# Mutating a nanobody against a Pedobacter DUF6252 family protein

The target is a DUF6252 family protein from Pedobacter, possibly a single domain of it.

Target sequence: NGEVWLPKGGLLDQKLDLTYDPTYAGGSFGIFANRLLSSEDKMKLSIGLTGVNKTGTYYFNNNGVIYRNSKSDCYYFENRIVSGSLTITKLDLINKFISGTFEFKLEKSGCPIINATQGRFDLKIE

Starting nanobody, numbered sequentially rather than by an antibody scheme: DVQLVESGGGLVQAGGSLRLSCAASGFTRKVYGEYWGRQAPGKGREWVSGIDLNFDITAYASSVKGRFTISRDNAKNTLYLQMNNLKPEDTALYYCVKSTGIGPYSFYSPGGYGYWGQGTQVTVSS

In silico complex, binder last:
Amino acid sequence: NGEVWLPKGGLLDQKLDLTYDPTYAGGSFGIFANRLLSSEDKMKLSIGLTGVNKTGTYYFNNNGVIYRNSKSDCYYFENRIVSGSLTITKLDLINKFISGTFEFKLEKSGCPIINATQGRFDLKIE
Amino acid sequence: DVQLVESGGGLVQAGGSLRLSCAASGFTRKVYGEYWGRQAPGKGREWVSGIDLNFDITAYASSVKGRFTISRDNAKNTLYLQMNNLKPEDTALYYCVKSTGIGPYSFYSPGGYGYWGQGTQVTVSS
Repeated sequence: NGEVWLPKGGLLDQKLDLTYDPTYAGGSFGIFANRLLSSEDKMKLSIGLTGVNKTGTYYFNNNGVIYRNSKSDCYYFENRIVSGSLTITKLDLINKFISGTFEFKLEKSGCPIINATQGRFDLKIE
Repeated sequence: DVQLVESGGGLVQAGGSLRLSCAASGFTRKVYGEYWGRQAPGKGREWVSGIDLNFDITAYASSVKGRFTISRDNAKNTLYLQMNNLKPEDTALYYCVKSTGIGPYSFYSPGGYGYWGQGTQVTVSS
């Protein structure tokens, strides 16, 4: 399990699970973060993209980000993305490393706005 | 060796019920999601229902919502699809998929990245 810190409006600099398949959908990329602050305070985040075949900035589609914090009944699922992108800064298929940054804003009626800024990852592809 | 074996298909009259099973073995990579798809003769593949294993979220295509129920038995590593109130348009080859890619695979593609079973035929007569 990777542990991830996601401050409100802050930096995400934690180990993540990552998958990347350059042969599917033009490059299928995903990361998952599961942060356990206590037995009752968990954060889960999933990011997915297709067409990721080089460094650069990729914009999330309607279902590219899923988020939940266990302290609320708010699941940000299905069409909750107001804005967001992920930038690949290193894509090394020989050594199987991917690095980059991400940011996004999620909204759901009756739930808090989720702003993630300065997300980072630097991970080996398994 | 990865194996996915579907069973439980057959011929049923409209209004009837069937329960499909998908038994899995041989996985050495982490599975992030599981889903059922179907393909009617002469038509493209259609996503039916899925489970995101990281968020424990189930989702359904609008055409089956309220009639089909997806579930799994973790001890048996078996995925199920309970299909009630079957209609002739449900006639298809039903197959299970276990996804080794991270992301909201239930919303990206009916033919998402992963391992595929051979399928079990469901035929609904009027």

All structures and binding effects here come from computation, not measurement.

## 1. D52P, F55A, G111L

In the starting nanobody, the first parent, CDR2 residue F55 lies against target F32, K44–S46 and I66–R68. Binder D52 grazes target I66, and the backbone of CDR3 residue G111 hydrogen-bonds to target Y24.

Flagging D52P, F55A and G111L: predicted far looser than the parent, which stays. No reliable pose emerges. Removing the broadly engaged ring is a likely cause, though the other mutations could distort their loops.

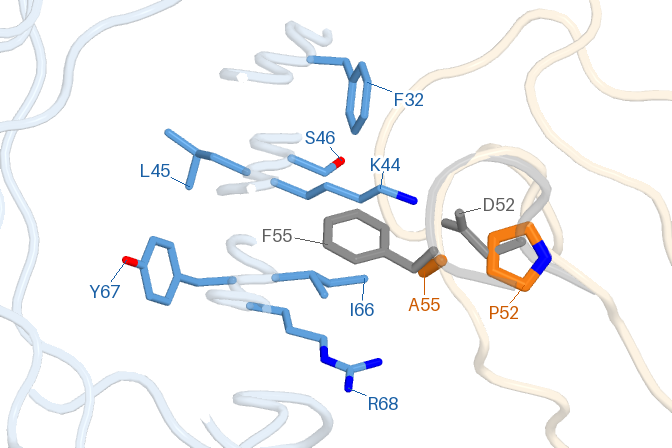
F55A and D52P laid onto the parent's pose, with old side chains gray, new ones orange, and target F32, K44–S46 and I66–R68 blue. Only one of the repeated predictions is pictured each time, with dashes for its possible hydrogen bonds; the text follows the consensus of the predictions, so the two can differ.

## 2. N54G, G103I, Y113F

Binder N54 touches target F32 and makes a backbone hydrogen bond to K44. In CDR3, G103 skims target S46–G48, and Y113 rests on target D21 and Y24.

Entry for N54G, G103I and Y113F: essentially no predicted change, so the parent stays. G54 keeps the backbone bond, which needs no side chain, and I103 finds no lasting partner. F113 shifts to target T19, Y20 and D21. Gains and losses may cancel.

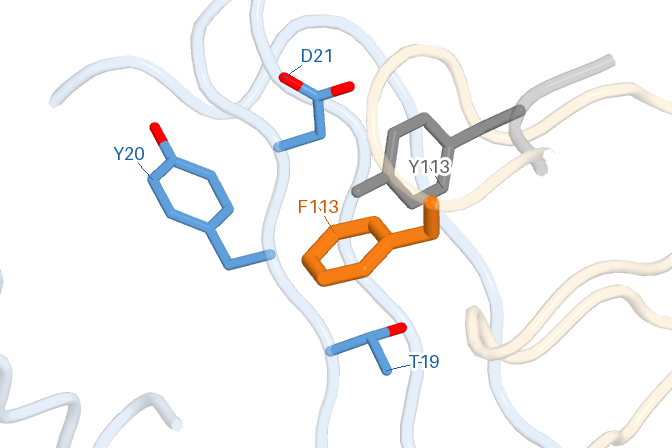
Y113F beside target T19, Y20 and D21, with the parent laid onto the new pose.

## 3. F55W, Y113N

Binder F55 spans the target strands bearing F32, S46 and I66, while Y113 leans on target D21 and Y24.

With F55W and Y113N, the binder is predicted to hold the target more firmly, and becomes the parent. W55 keeps the old ring's partners, reaches target F77 and hydrogen-bonds to S46. N113 hydrogen-bonds to target D21. Tryptophan's larger ring and NH donor plausibly suit this partly polar patch, although either mutation could supply the gain.

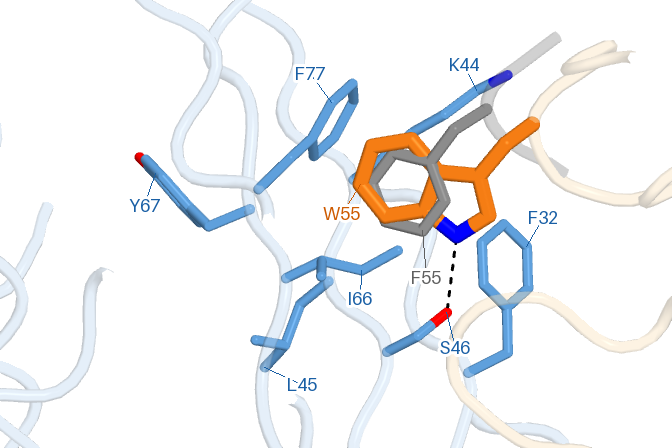
F55W among target F32, K44–S46, I66, Y67 and F77.

## 4. I102W, P104S, P110M

In CDR3, I102 covers target D17–T19 and G30–F32, with a backbone hydrogen bond to T19. P104 meets target G48, N63 and G64, and P110 meets target Y24.

Flagging I102W, P104S and P110M: predicted much looser than the parent, and dropped. The binder cannot be placed with confidence. Tryptophan may be too bulky for the isoleucine's site, and losing both prolines may slacken the loop.

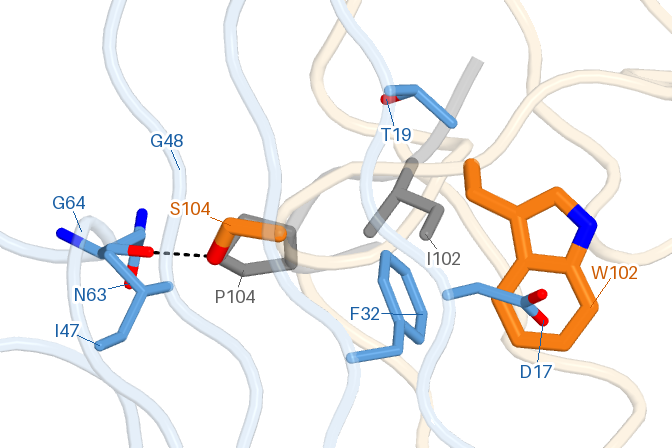
I102W and P104S near target D17, T19, F32, G48 and N63.

## 5. G33K, N113Y

G33 in CDR1 has no stable target contact, and binder N113 hydrogen-bonds to target D21.

Entry for G33K and N113Y: a predicted regression, so the parent stands. Y113 rests on target D21, while K33 finds no partner. Binder I102 loses its backbone bond to target T19, and Y105 leaves target I66. A long side chain replacing glycine might disturb CDR3 indirectly, but its effect is not isolated.

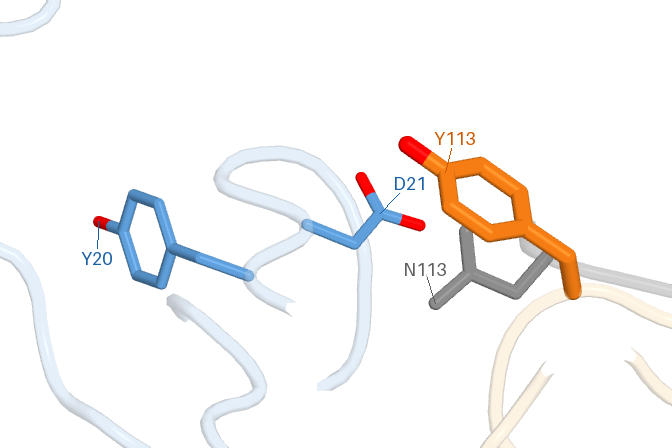
N113Y beside target Y20 and D21.

## 6. W55D, G112R

Binder W55 covers the patch around target F32, I66 and F77, whereas G112 only brushes target D21 and Y24.

With W55D and G112R, the binder is expected to hold far less firmly, and neither is kept. No dependable pose is found. A small, charged aspartate probably cannot replace the ring and is costly to bury against hydrophobic side chains.

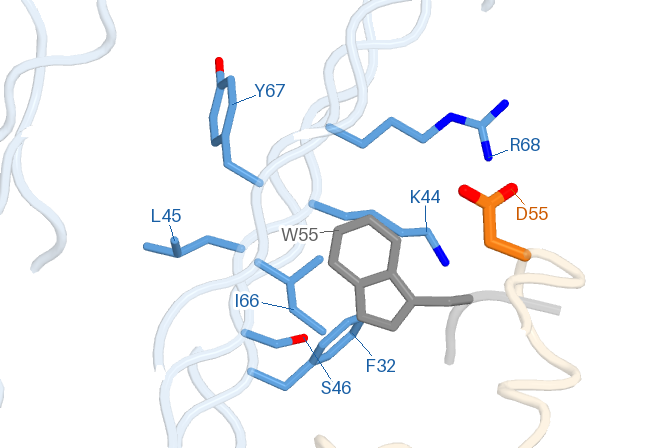
W55D with target F32, K44–S46 and I66–R68.

## 7. R29N, P104L, S109D

Binder P104 sits against target G48, N63 and G64. R29 and S109 make only glancing contact, with target E126 and Y24 respectively.

Flagging R29N, P104L and S109D: computed to be far looser, leaving the parent in place. Without a trustworthy pose, the cause is uncertain. Proline is the most engaged of the replaced residues, and leucine may fit poorly where a compact ring approaches target glycines.

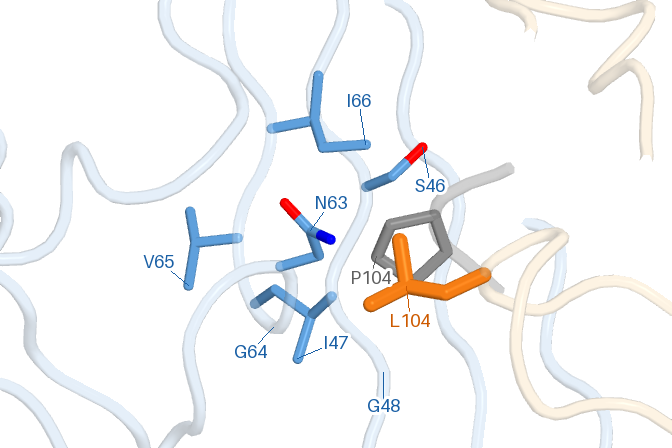
P104L by target S46–G48 and N63–I66.

## 8. G101L, G103I, N113Y

Binder G101 grazes target T19, G103 has no lasting contact, and N113 hydrogen-bonds to target D21.

Entry for G101L, G103I and N113Y: a large predicted improvement, making this the parent. L101 lies against target D21, I103 brushes target Y24 and S28, and Y113 rests on Y24. Binder Y32 gains a hydrogen bond to target D17, though I102 leaves target L18.

Replacing two glycines may stiffen CDR3 while adding contact surface. G103I and N113Y each appear in earlier mutants that bring no gain, which suggests L101 or the combination matters.

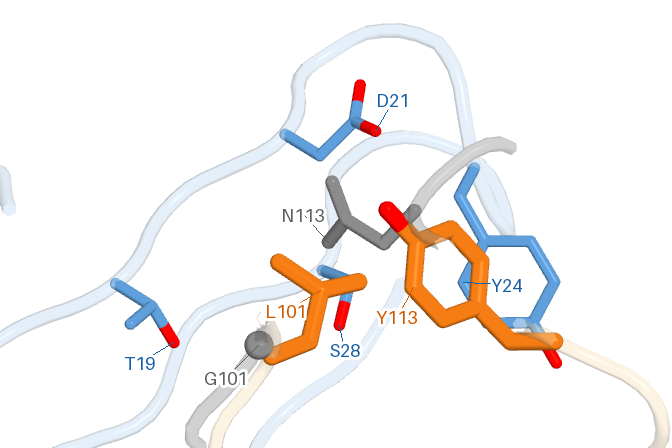
G101L and N113Y with target T19, D21, Y24 and S28.

## 9. Y32L, W55R

Y32 in CDR1 lies on target D17 and T19, hydrogen-bonding to D17. Binder W55 covers its broad patch and hydrogen-bonds to target S46.

With Y32L and W55R, the modelled hold is far weaker, and the parent is retained. The mutant has no convincing pose. Leucine lacks tyrosine's hydroxyl, and arginine would bring positive charge near target K44 and R68, so both may hurt.

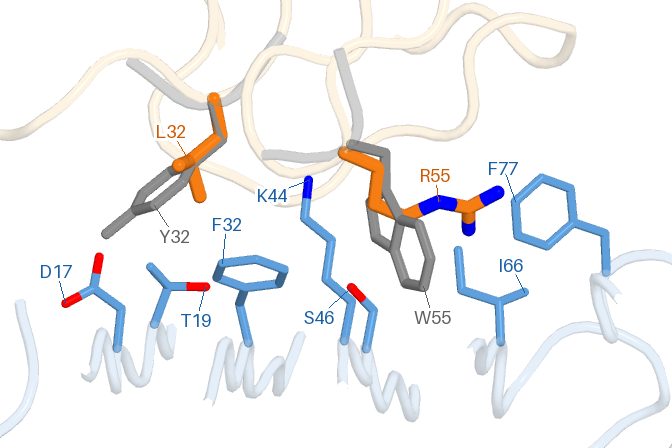
W55R and Y32L laid onto the parent's pose near target D17, T19, F32, K44, S46, I66 and F77.

## 10. T100N, P104F

Binder T100 lightly touches target T19, and P104 now nestles against target S46–G48 and I66.

Flagging T100N and P104F: predicted looser than the parent, and set aside. N100 stays marginal. F104 retains only target I66, and neighbouring Y105 loses target F77 and E78. Phenylalanine probably cannot sit as close to the strand as proline does.

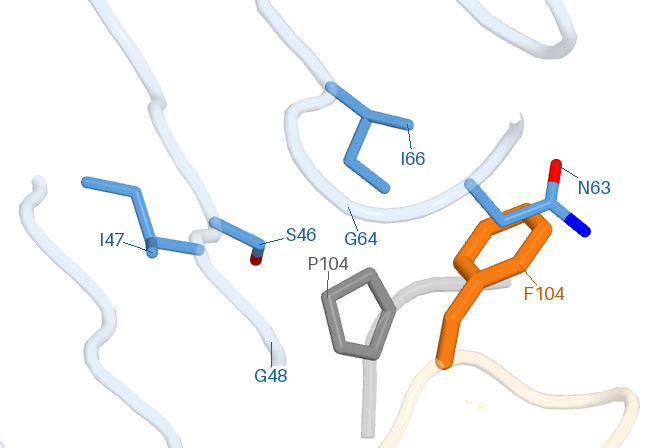
P104F beside target S46–G48, N63, G64 and I66.

## 11. K30R, L101T

K30 in CDR1 forms a salt bridge with target D17, close to the like-charged target K15. Binder L101 touches target D21.

Entry for K30R and L101T: a large computed regression, so neither carries forward. R30 keeps the bridge, T101 moves to target S28, and binder Y32 loses its hydrogen bond to D17. Arginine may disturb the arrangement around D17, or threonine may reposition CDR3. These modest contact changes do not fully explain the size of the drop.

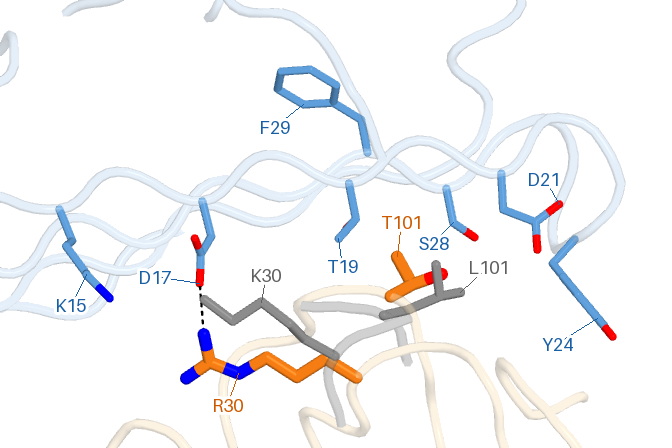
L101T and K30R with target K15, D17, D21 and S28.

## 12. K30M, W55L, I102W

Binder K30 pairs with target D17, while W55 and I102 cover adjoining patches that meet at target F32.

With K30M, W55L and I102W, the predicted grip is much weaker, and the parent remains. No credible pose results. Lost charge at 30, lost aromatic surface at 55 and crowding at 102 could each contribute.

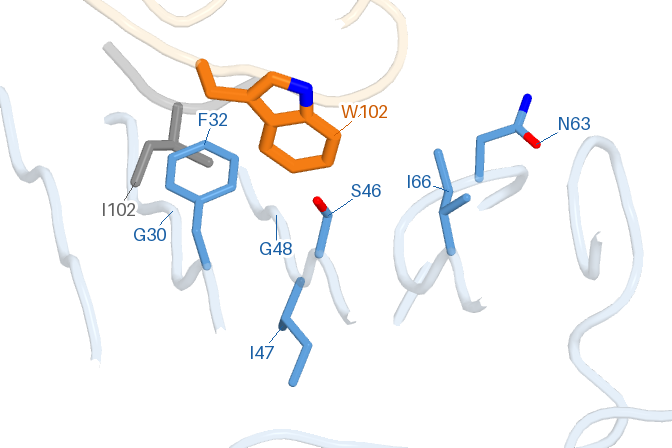
I102W near target G30, F32, S46–G48, N63 and I66.

## 13. I57L, F107I, G111D

Binder I57 touches target F77, F107 has no persistent contact, and the G111 backbone hydrogen-bonds to target Y24.

Flagging I57L, F107I and G111D: predicted to be about level with the parent, which stays. L57 keeps target F77, I107 remains unengaged, and D111 both touches and hydrogen-bonds to Y24. Binder Y105 and Y113 gain hydrogen bonds to target E78 and D21 respectively. Such bonds may add little because they replace bonds to water.

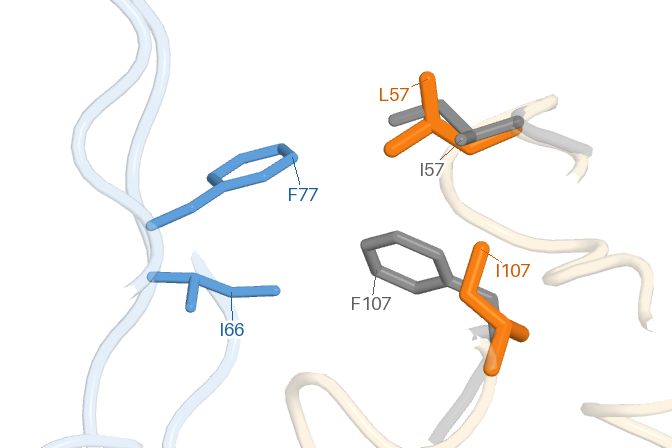
I57L and F107I with target I66 and F77.

## 14. Y32D, L101V, Y105R

Binder Y32 engages target D17 and T19, L101 meets target D21, and Y105 lies across target loop residues N63, F77 and E78.

Entry for Y32D, L101V and Y105R: a steep predicted regression, and the mutant is dropped. The pose changes, with V101 on target F32 and salt bridges from D32 to target K44 and from R105 to target E78. Repulsion between D32 and target D17 may help dislodge the binder, and the new charge pairs apparently do not compensate.

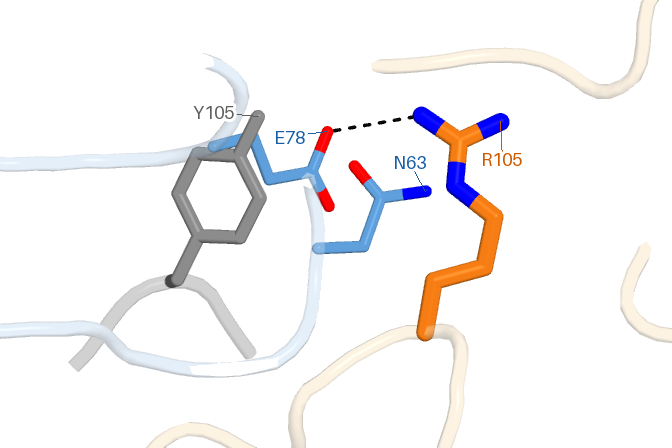
Y105R by target N63 and E78, with the parent laid onto the new pose.

## 15. Y105F, Y113M

Binder Y105 contacts target N63, F77 and E78, and Y113 rests on target Y24.

With Y105F and Y113M, the binder is predicted to hold less firmly, so both tyrosines stay. F105 keeps target F77 but trades N63 and E78 for I66, while M113 still meets Y24. The hydroxyl at 105 may suit those polar neighbours, or Y24 may prefer an aromatic partner.

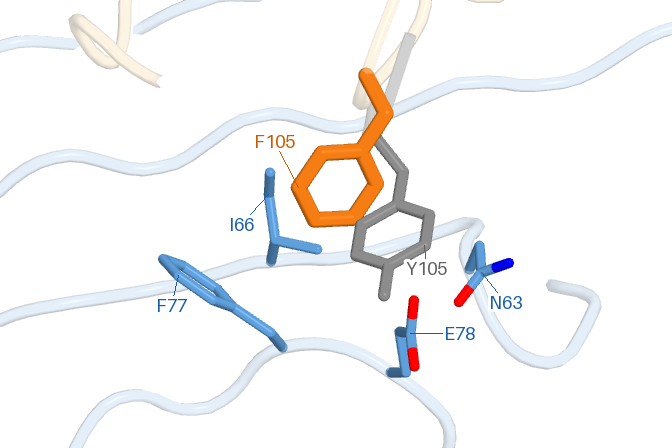
Y105F among target N63, I66, F77 and E78.

## 16. V31P, W55F

Binder V31 makes no sustained contact. W55 stretches across target F32, K44–S46, I66–R68 and F77.

Flagging V31P and W55F: modelled as looser than the parent, and not kept. P31 is also unengaged. F55 retains most partners but loses target Y67 and the S46 hydrogen bond. Together with mutant 3, this suggests a preference for tryptophan, although proline could also strain CDR1.

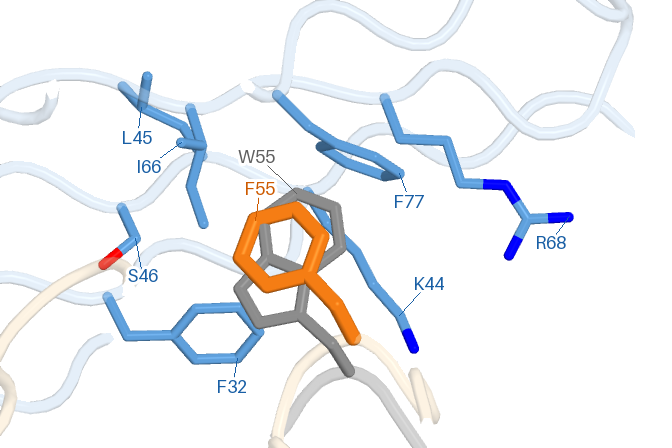
W55F against target F32, K44–S46, I66, R68 and F77.

## 17. I102H, P104S, Y105K

Binder I102 covers target D17, T19 and G30–F32. P104 meets target S46–G48 and I66, and Y105 meets target N63, F77 and E78.

Entry for I102H, P104S and Y105K: a large predicted regression, leaving the parent unchanged. H102 preserves the isoleucine's contacts and adds a hydrogen bond to the target D17 backbone. However, S104 only grazes target N63, K105 keeps N63 alone, and binder K30 loses its salt bridge. The added bond probably cannot offset these losses.

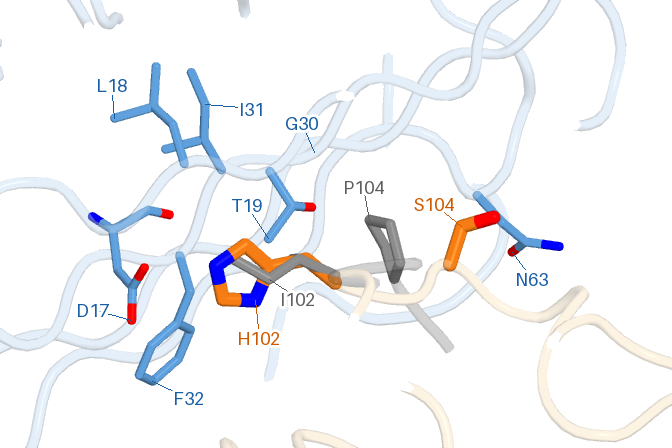
I102H and P104S with target D17–T19, G30–F32 and N63.

## What the target wants from a binder

The best design is mutant 8, predicted to bind far better than the start, with moderate confidence in its modelled interface. It carries F55W, G101L and G103I, with position 113 back to tyrosine.

Final sequence: DVQLVESGGGLVQAGGSLRLSCAASGFTRKVYGEYWGRQAPGKGREWVSGIDLNWDITAYASSVKGRFTISRDNAKNTLYLQMNNLKPEDTALYYCVKSTLIIPYSFYSPGGYGYWGQGTQVTVSS

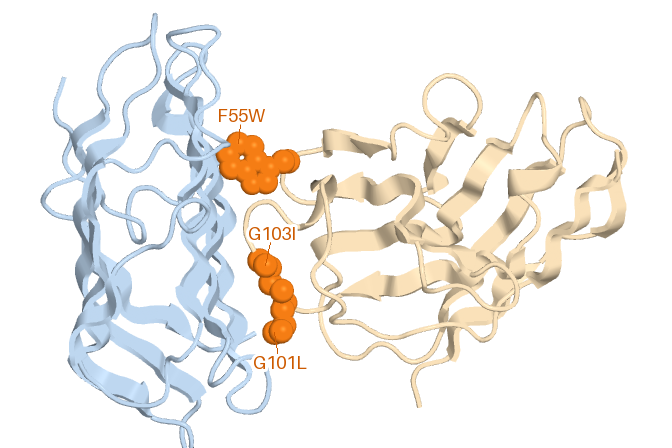
The final complex, with the target pale blue, the binder pale orange and side chains that differ from the start as orange spheres.

No mutation is tested alone, so preferences at single positions are inferences. The predictions favor a large aromatic at binder position 55, ideally tryptophan, covering target F32, I66 and F77 and hydrogen-bonding to S46. In CDR3 they favor leucine at 101 and isoleucine at 103 together over glycines. These flank I102, which lies across the target strands and bonds through its backbone to target T19, and are followed by a compact proline at 104.

Around this core, they favor binder K30 and Y32 at target D17, Y105 between target N63, F77 and E78, and, less clearly, Y113 on target Y24. Binder positions 54, 57, 107 and 111 appear to tolerate some change.

The predictions disfavor mutants with small, aliphatic or charged residues at 55, tryptophan or histidine at 102, any tested replacement of P104, an acid at 32 or a positive charge at 105. Extra hydrogen bonds and salt bridges do not rescue predicted binding when close packing is lost.